The target was the cyclophilin TM1367-like domain-containing protein from Vulcanisaeta.

Target sequence: MQLSGDFRVMNVKGTDYKGIVRLEMSSESGVSLALEYPRDVIGVDIKQGDNVKVSISNEKDPNYASNWDVYMNGVVYYVGGNIIKISIGGLIMDVNNFKNDVKVGEKVYIGLKVLK

Starting minibinder sequence: SLEEVMKQALAKLGLSYDDAKNDPNFDVERDGDTITVFDKDAKTQYKLTKEGDSYILEMSLYDDDLGEFMLIGVERIPIQ

The two are predicted to dock like this:
């Protein structure tokens, strides 16, 4: 799996879990992401209207601590016609409208960089 | 020092390193240039490592189904 692009945070929604919000982000290409984001644990605030550079790759960035504000790993657990679902330690990321040859069980690394 | 950097990093997240050392719900370990704090209830690990001119703080969740820690965050802290 290889996804890279600039996304705008369209919504930040509360969840049933304390300290966890749902980030909904869209790119101009029509790809959208929804991420269960543990804001209180990570300590990086991501707000509605922010522009965020996103990378999803099956290869770890050797400079991850320098290149990204948030760096995660997860496993693809569902591949449907229009949606890919990734589990990040039980937190869910939905990837919509991304057409790529992605397999269940694929390990991925997710980088987020808040653009100023 | 490594321990003082961990205290400050956890305090920014609303956690007390000193309280964690005395709490049976936490596992606190030091191995050379690494301190690991594991919150058993939240299944959250904080790992601080001294690497070169920086400290690297990694935050992870333990996934019971996979039996693995899954990285959820990273912070690079320059050494003064």
């Amino acid at each position: 799996m290889q996804l890279s692009g600039d996304f705008r945070v369209m919504n930040v929604k509360g969840t049933d879990y304390k300290g966890i919000v749902r980030l909904e982000m869209s790119s101009e290409s029509g790809v959208s992401l929804a991420l269960e984001y543990p804001r209180d644990v990570i300590g990086v605030d991501i707000k509605q209207g922010d522009n965020v550079k996103v990378s999803i790759s099956n290869e770890k960035d050797p400079n991850y601590a320098s290149n990204w504000d948030v760096y995660m790993n997860g496993v693809v657990y569902y591949v449907g016609g229009n949606i890919i679902k990734i589990s990040i330690g039980g937190l869910i990321m939905d990837v919509n409208n991304f057409k790529n040859d992605v397999k269940v069980g694929e390990k991925v690394y997710i980088g987020l960089k808040v653009l100023k | 020092s490594l321990e003082e950097v961990m205290k400050q990093a956890l305090a920014k997240l609303g956690l007390s390193y000193d309280d964690a050392k005395n709490d049976p719900n936490f596992d606190v370990e030091r191995d050379g240039d690494t301190i690991t704090v594991f919150d058993k209830d939240a299944k959250t690990q904080y790992k601080l490592t001294k690497e070169g001119d920086s400290y690297i703080l990694e935050m992870s969740l333990y996934d019971d189904d996979l039996g693995e820690f899954m990285l959820i965050g990273v912070e690079r802290i320059p050494i003064q």

Every structure and effect on binding described here came from a prediction model, not a laboratory test.

In round 1, the binder's Val74Ile variant was predicted to associate with the target less readily than the starting design, which remained the baseline. Val74, on binder strand 5, had rested against the target's Tyr64, Ala65 and Tyr71. With isoleucine, the binder could not be placed reliably, so the extra methyl group may have been an awkward fit.

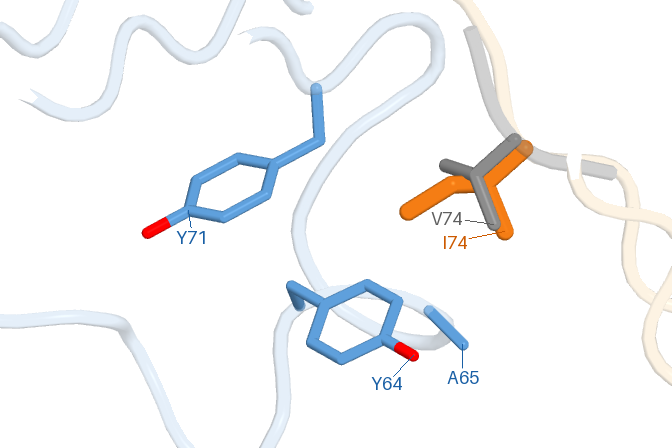
Val74Ile beside target Tyr64, Ala65 and Tyr71, with the old side chain in gray, the new one in orange and target residues in blue. The close-ups each come from a single predicted structure, whose polar contacts are dashed; the text counts only contacts that most of the models share.

Round 2 changed the binder by Met59Lys, and predicted binding improved. On strand 4, methionine had leaned on the target's Ile42. Lysine instead hydrogen-bonded to the backbone of target Val41 and Ile42 while lying against Val41, probably because it combines a greasy stem with a tip that donates hydrogen bonds. This variant became the baseline.

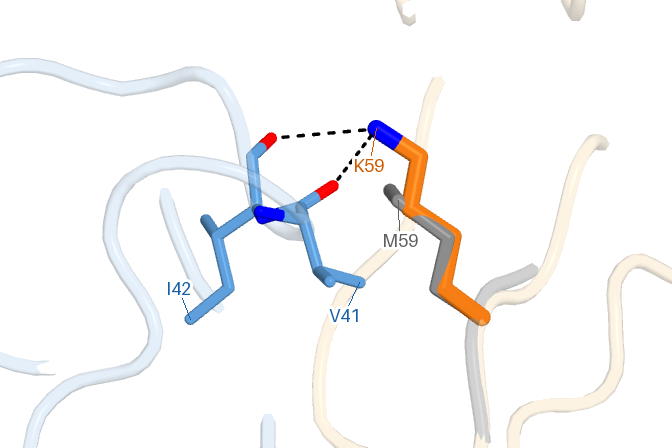
Met59Lys with target Val41 and Ile42.

Round 3, Ile72Leu, was a predicted setback. Ile72, on strand 5, had only grazed a largely hydrophobic target patch including Pro38, Val41, Ile42 and Ile88. Leucine left the binding geometry uncertain, suggesting that the position of the branch mattered even where contact was light.

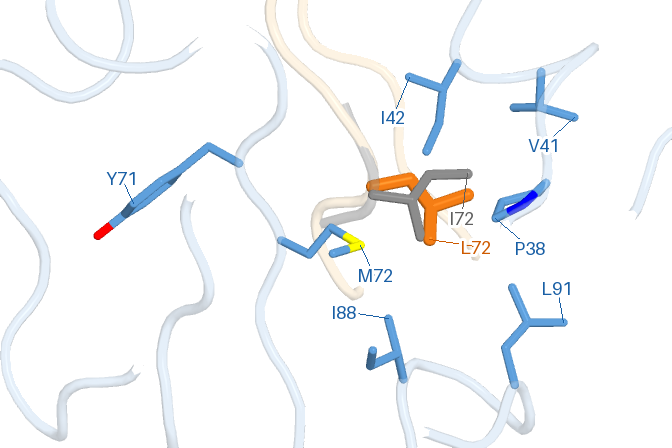
Ile72Leu among target residues including Pro38, Val41, Ile42 and Ile88.

Bearing Val74Ile in round 4, now alongside Lys59, the binder was predicted to bind far less strongly than the baseline. Valine had touched target Tyr64 and Ala65, and isoleucine again yielded no dependable complex. Lysine at 59 evidently could not compensate.

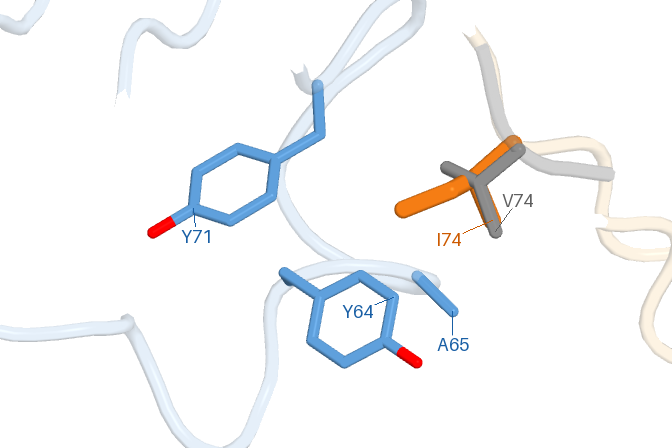
Val74Ile next to target Tyr64, Ala65 and Tyr71.

The Glu58Ala variant of round 5 was expected to associate much less readily. Glu58, on strand 4, had hydrogen-bonded to the target's Tyr64. An alanine side chain cannot make that bond, which may be why the binder no longer found a convincing position.

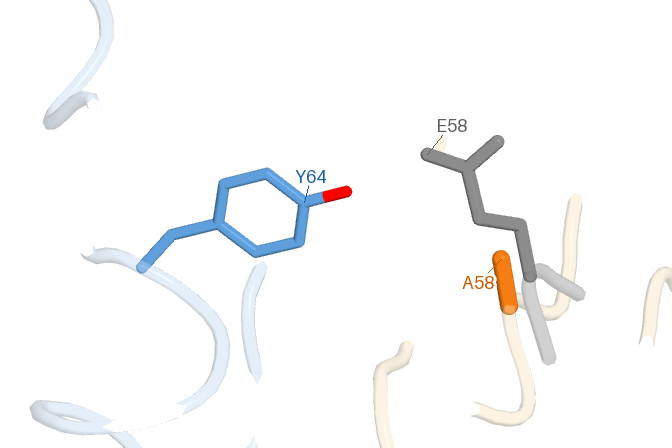
Glu58Ala with target Tyr64.

Round 6 introduced Arg76Lys, with no net effect on predicted binding. Arginine on strand 5 had skimmed target Ala65 and Ser66, whereas lysine pressed against Ala65 and hydrogen-bonded to Ser66. Either long, positive side chain seemed acceptable, and the baseline kept arginine.

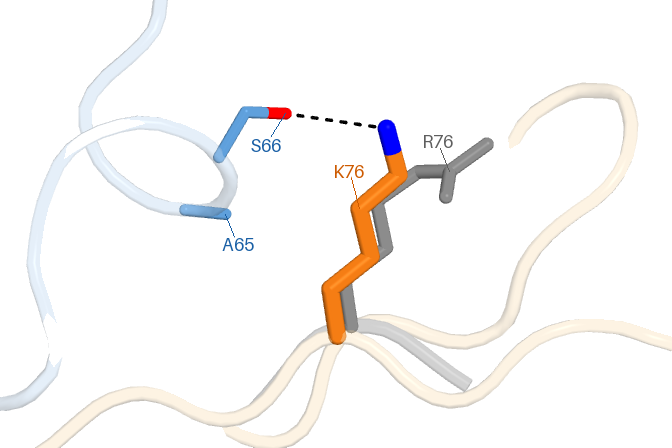
Arg76Lys near target Ala65 and Ser66.

Round 7, Glu58Asp, amounted to a computed improvement and gave the next baseline. Aspartate preserved the hydrogen bond to target Tyr64 and also nestled against that residue, so the shorter acid may have allowed a snugger fit. Elsewhere, binder Arg76 gained contact with target Ser66, while binder Lys59 lost its packing against target Val41 and binder Leu71 lost a hydrogen bond from its backbone to target Asn73.

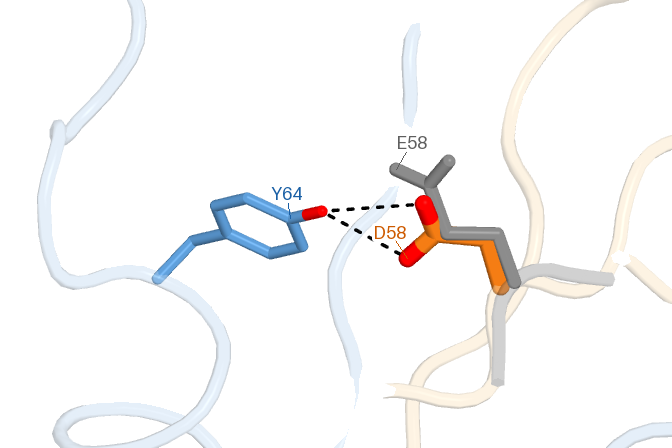
Glu58Asp beside target Tyr64.

With Leu61Ala in round 8, modelled binding was far weaker. Leu61, on strand 4, had made a hydrophobic contact with the target's Leu91. Trimming it to a methyl group left the binder without a trustworthy placement, as though that contact had helped anchor it.

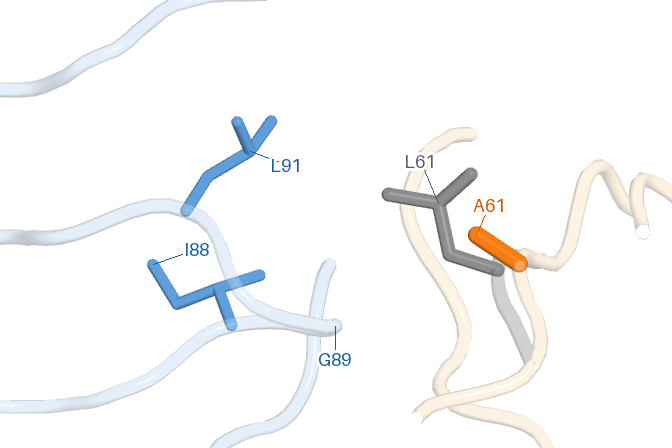
Leu61Ala with target Ile88, Gly89 and Leu91.

In round 9, the Asp63Ser variant was predicted to engage the target far less readily. Aspartate on strand 4 had sat against Gly89 in a target loop, which serine hardly reached. Binder Leu71 regained its hydrogen bond to target Asn73. Lost reach or charge may have mattered, but these small contact changes did not explain so large a drop.

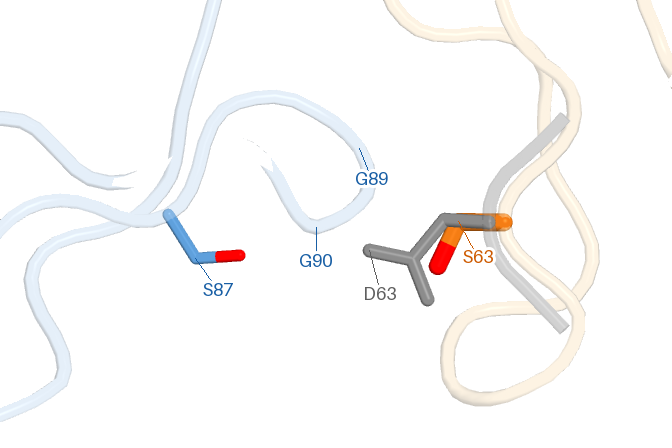
Asp63Ser near target Ser87, Gly89 and Gly90.

Round 10 altered the binder by Ile72Val, and computed binding stayed about level. Valine settled against target Pro38 in place of isoleucine's faint contacts. Binder Thr44 gained packing with target Val41, and binder Lys59 with Val41 and Ile42, though the lysine lost its hydrogen bond to Val41. These shifts may have cancelled out, and Ile72 stayed.

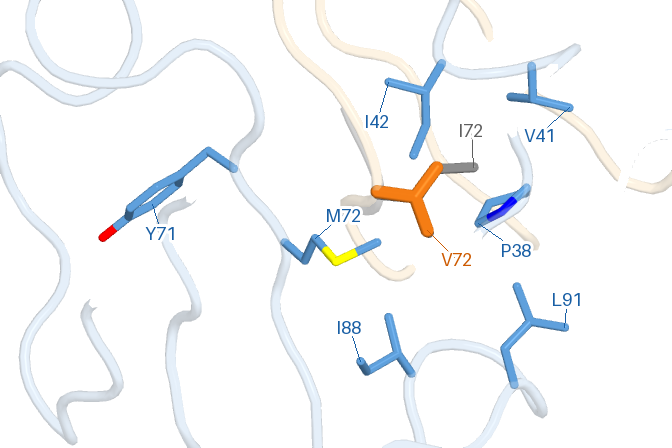
Ile72Val among target residues including Pro38, Val41 and Ile42.

Round 11, Val74Ser, was a large predicted setback. Valine had contacted both Tyr64 and Ala65 on a target helix, but serine kept only Tyr64. A small polar group probably covered this nonpolar surface poorly.

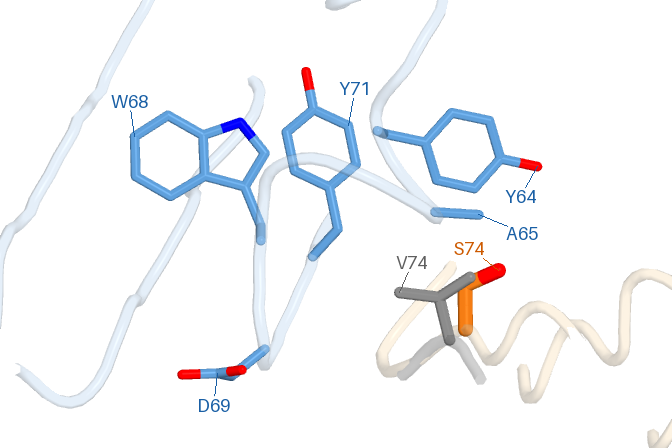
Val74Ser with target Tyr64, Ala65, Trp68, Asp69 and Tyr71.

Carrying Lys59Gln in round 12, the binder was expected to bind much less strongly. Lysine's hydrogen bonds to the backbone of target Val41 and Ile42 gave way to a complex too uncertain to interpret. Glutamine can also donate hydrogen bonds, so lysine's length or positive charge may have been important.

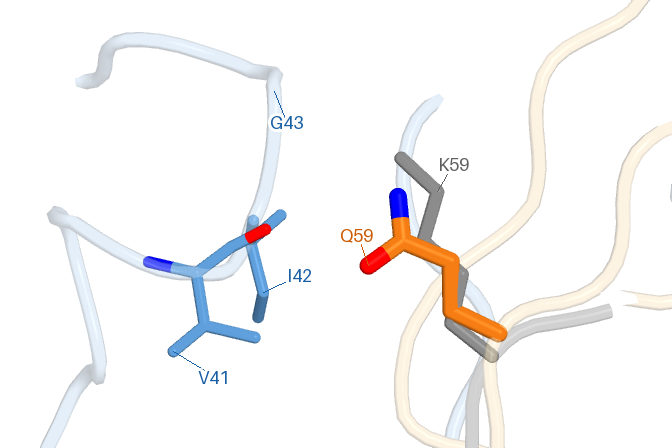
Lys59Gln beside target Val41, Ile42 and Gly43.

The Val74Met variant of round 13 associated less readily in the prediction. Methionine kept target Tyr64 and Ala65 and extended to Trp68, Asp69, Val70 and Tyr71. Binder Leu13, Lys59 and Leu71 also gained contacts, while binder Arg76 lost its contact with target Ser66. The broader footprint did not explain the decline, though fitting a long, flexible side chain here may have carried a cost.

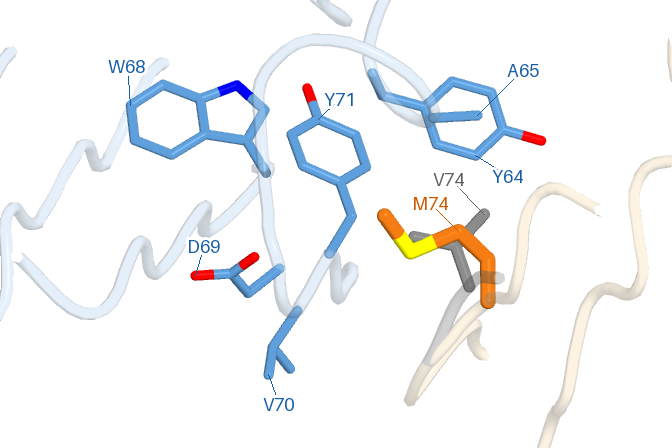
Val74Met with target Tyr64, Ala65, Trp68, Asp69, Val70 and Tyr71.

Round 14 brought in Met70Ser, and little change in predicted binding followed. Methionine on strand 5 had lain across target Asn73, Gly74 and Gly89, whereas serine hydrogen-bonded to the Gly89 backbone. Binder Leu13 also met target Val41, and binder Leu71 recovered its hydrogen bond to target Asn73. The gains apparently balanced the lost packing, and Met70 remained in the baseline.

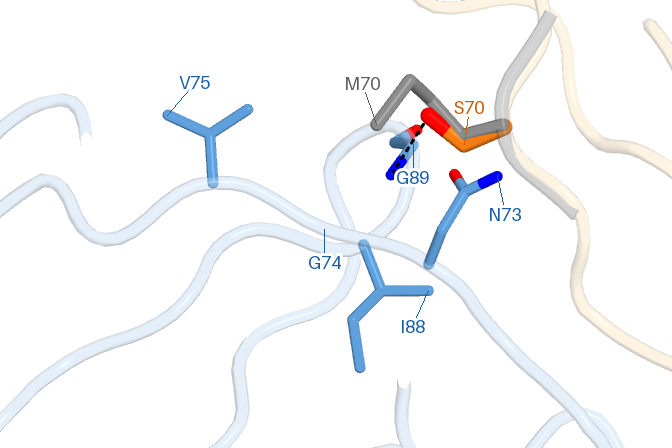
Met70Ser near target residues including Asn73, Gly74 and Gly89.

Round 15, Thr44Ile, was a modelled improvement. Threonine on strand 3 had only brushed the target's Val41, while isoleucine made solid contact, plausibly because a larger, nonpolar side chain better matched that valine. Binder Lys59 also regained packing with Val41, as did binder Leu61 with target Gly89. The mutation joined the baseline.

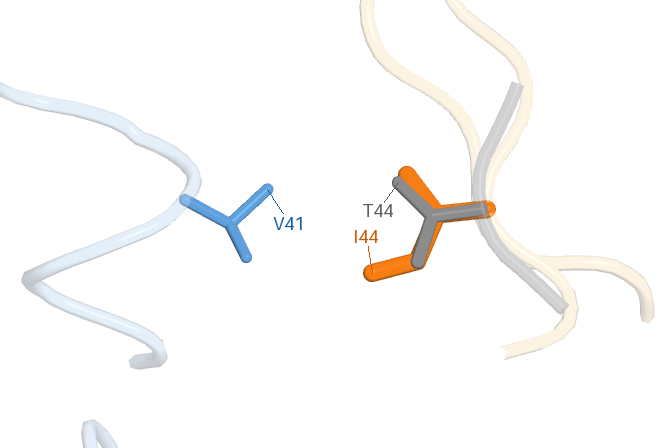
Thr44Ile beside target Val41.

Bearing Lys59Tyr in round 16, the binder was predicted to bind less strongly. Tyrosine still touched target Val41 but lost the hydrogen bonds to the backbone of Val41 and Ile42, and binder Arg76 no longer rested on target Ser66. The ring's packing seemed an inadequate replacement for lysine's bonds.

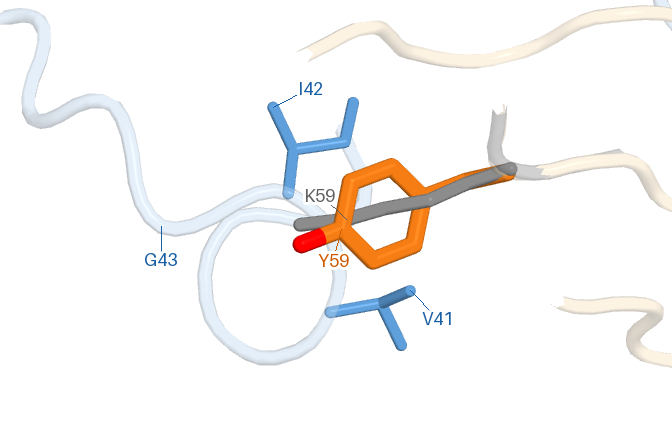
Lys59Tyr with target Val41, Ile42 and Gly43.

The best design overall was Thr44Ile+Glu58Asp+Met59Lys, which had a confidently modelled interface and was predicted to bind far better than the start.

Final sequence: SLEEVMKQALAKLGLSYDDAKNDPNFDVERDGDTITVFDKDAKIQYKLTKEGDSYILDKSLYDDDLGEFMLIGVERIPIQ

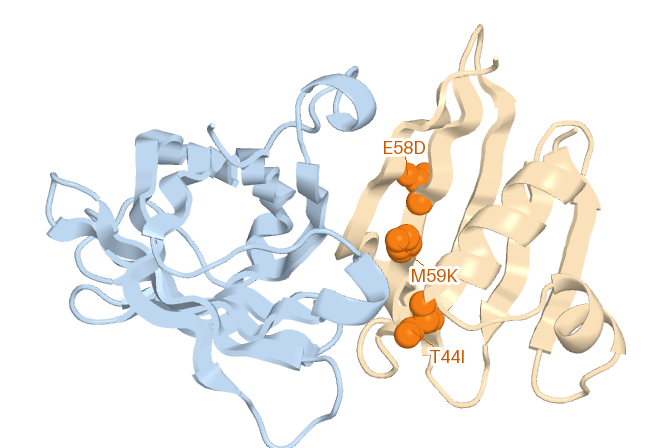
The final complex, with the target in pale blue, the binder in pale orange and the Thr44Ile+Glu58Asp+Met59Lys side chains as orange spheres.

The predictions favored a binder whose strand 5 paired with a target strand, through backbone hydrogen bonds from binder Leu71 and Gly73 to target Asn73 and Tyr71, respectively. Near target Val41 and Ile42, they preferred hydrophobic isoleucine at binder position 44 and lysine at 59 to reach the backbone. Near target Tyr64 and Ala65, they preferred a short acid at binder position 58 and compact valine at 74. Toward target Gly89 and Leu91, they favored keeping the binder's bulky Leu61 and acidic Asp63.

The binder tolerated serine at 70, valine at 72 and lysine at 76. The choices that hurt predicted binding were alanine at 58 or 61, serine at 63, leucine at 72, methionine, glutamine or tyrosine in place of Lys59, and isoleucine, methionine or serine in place of Val74.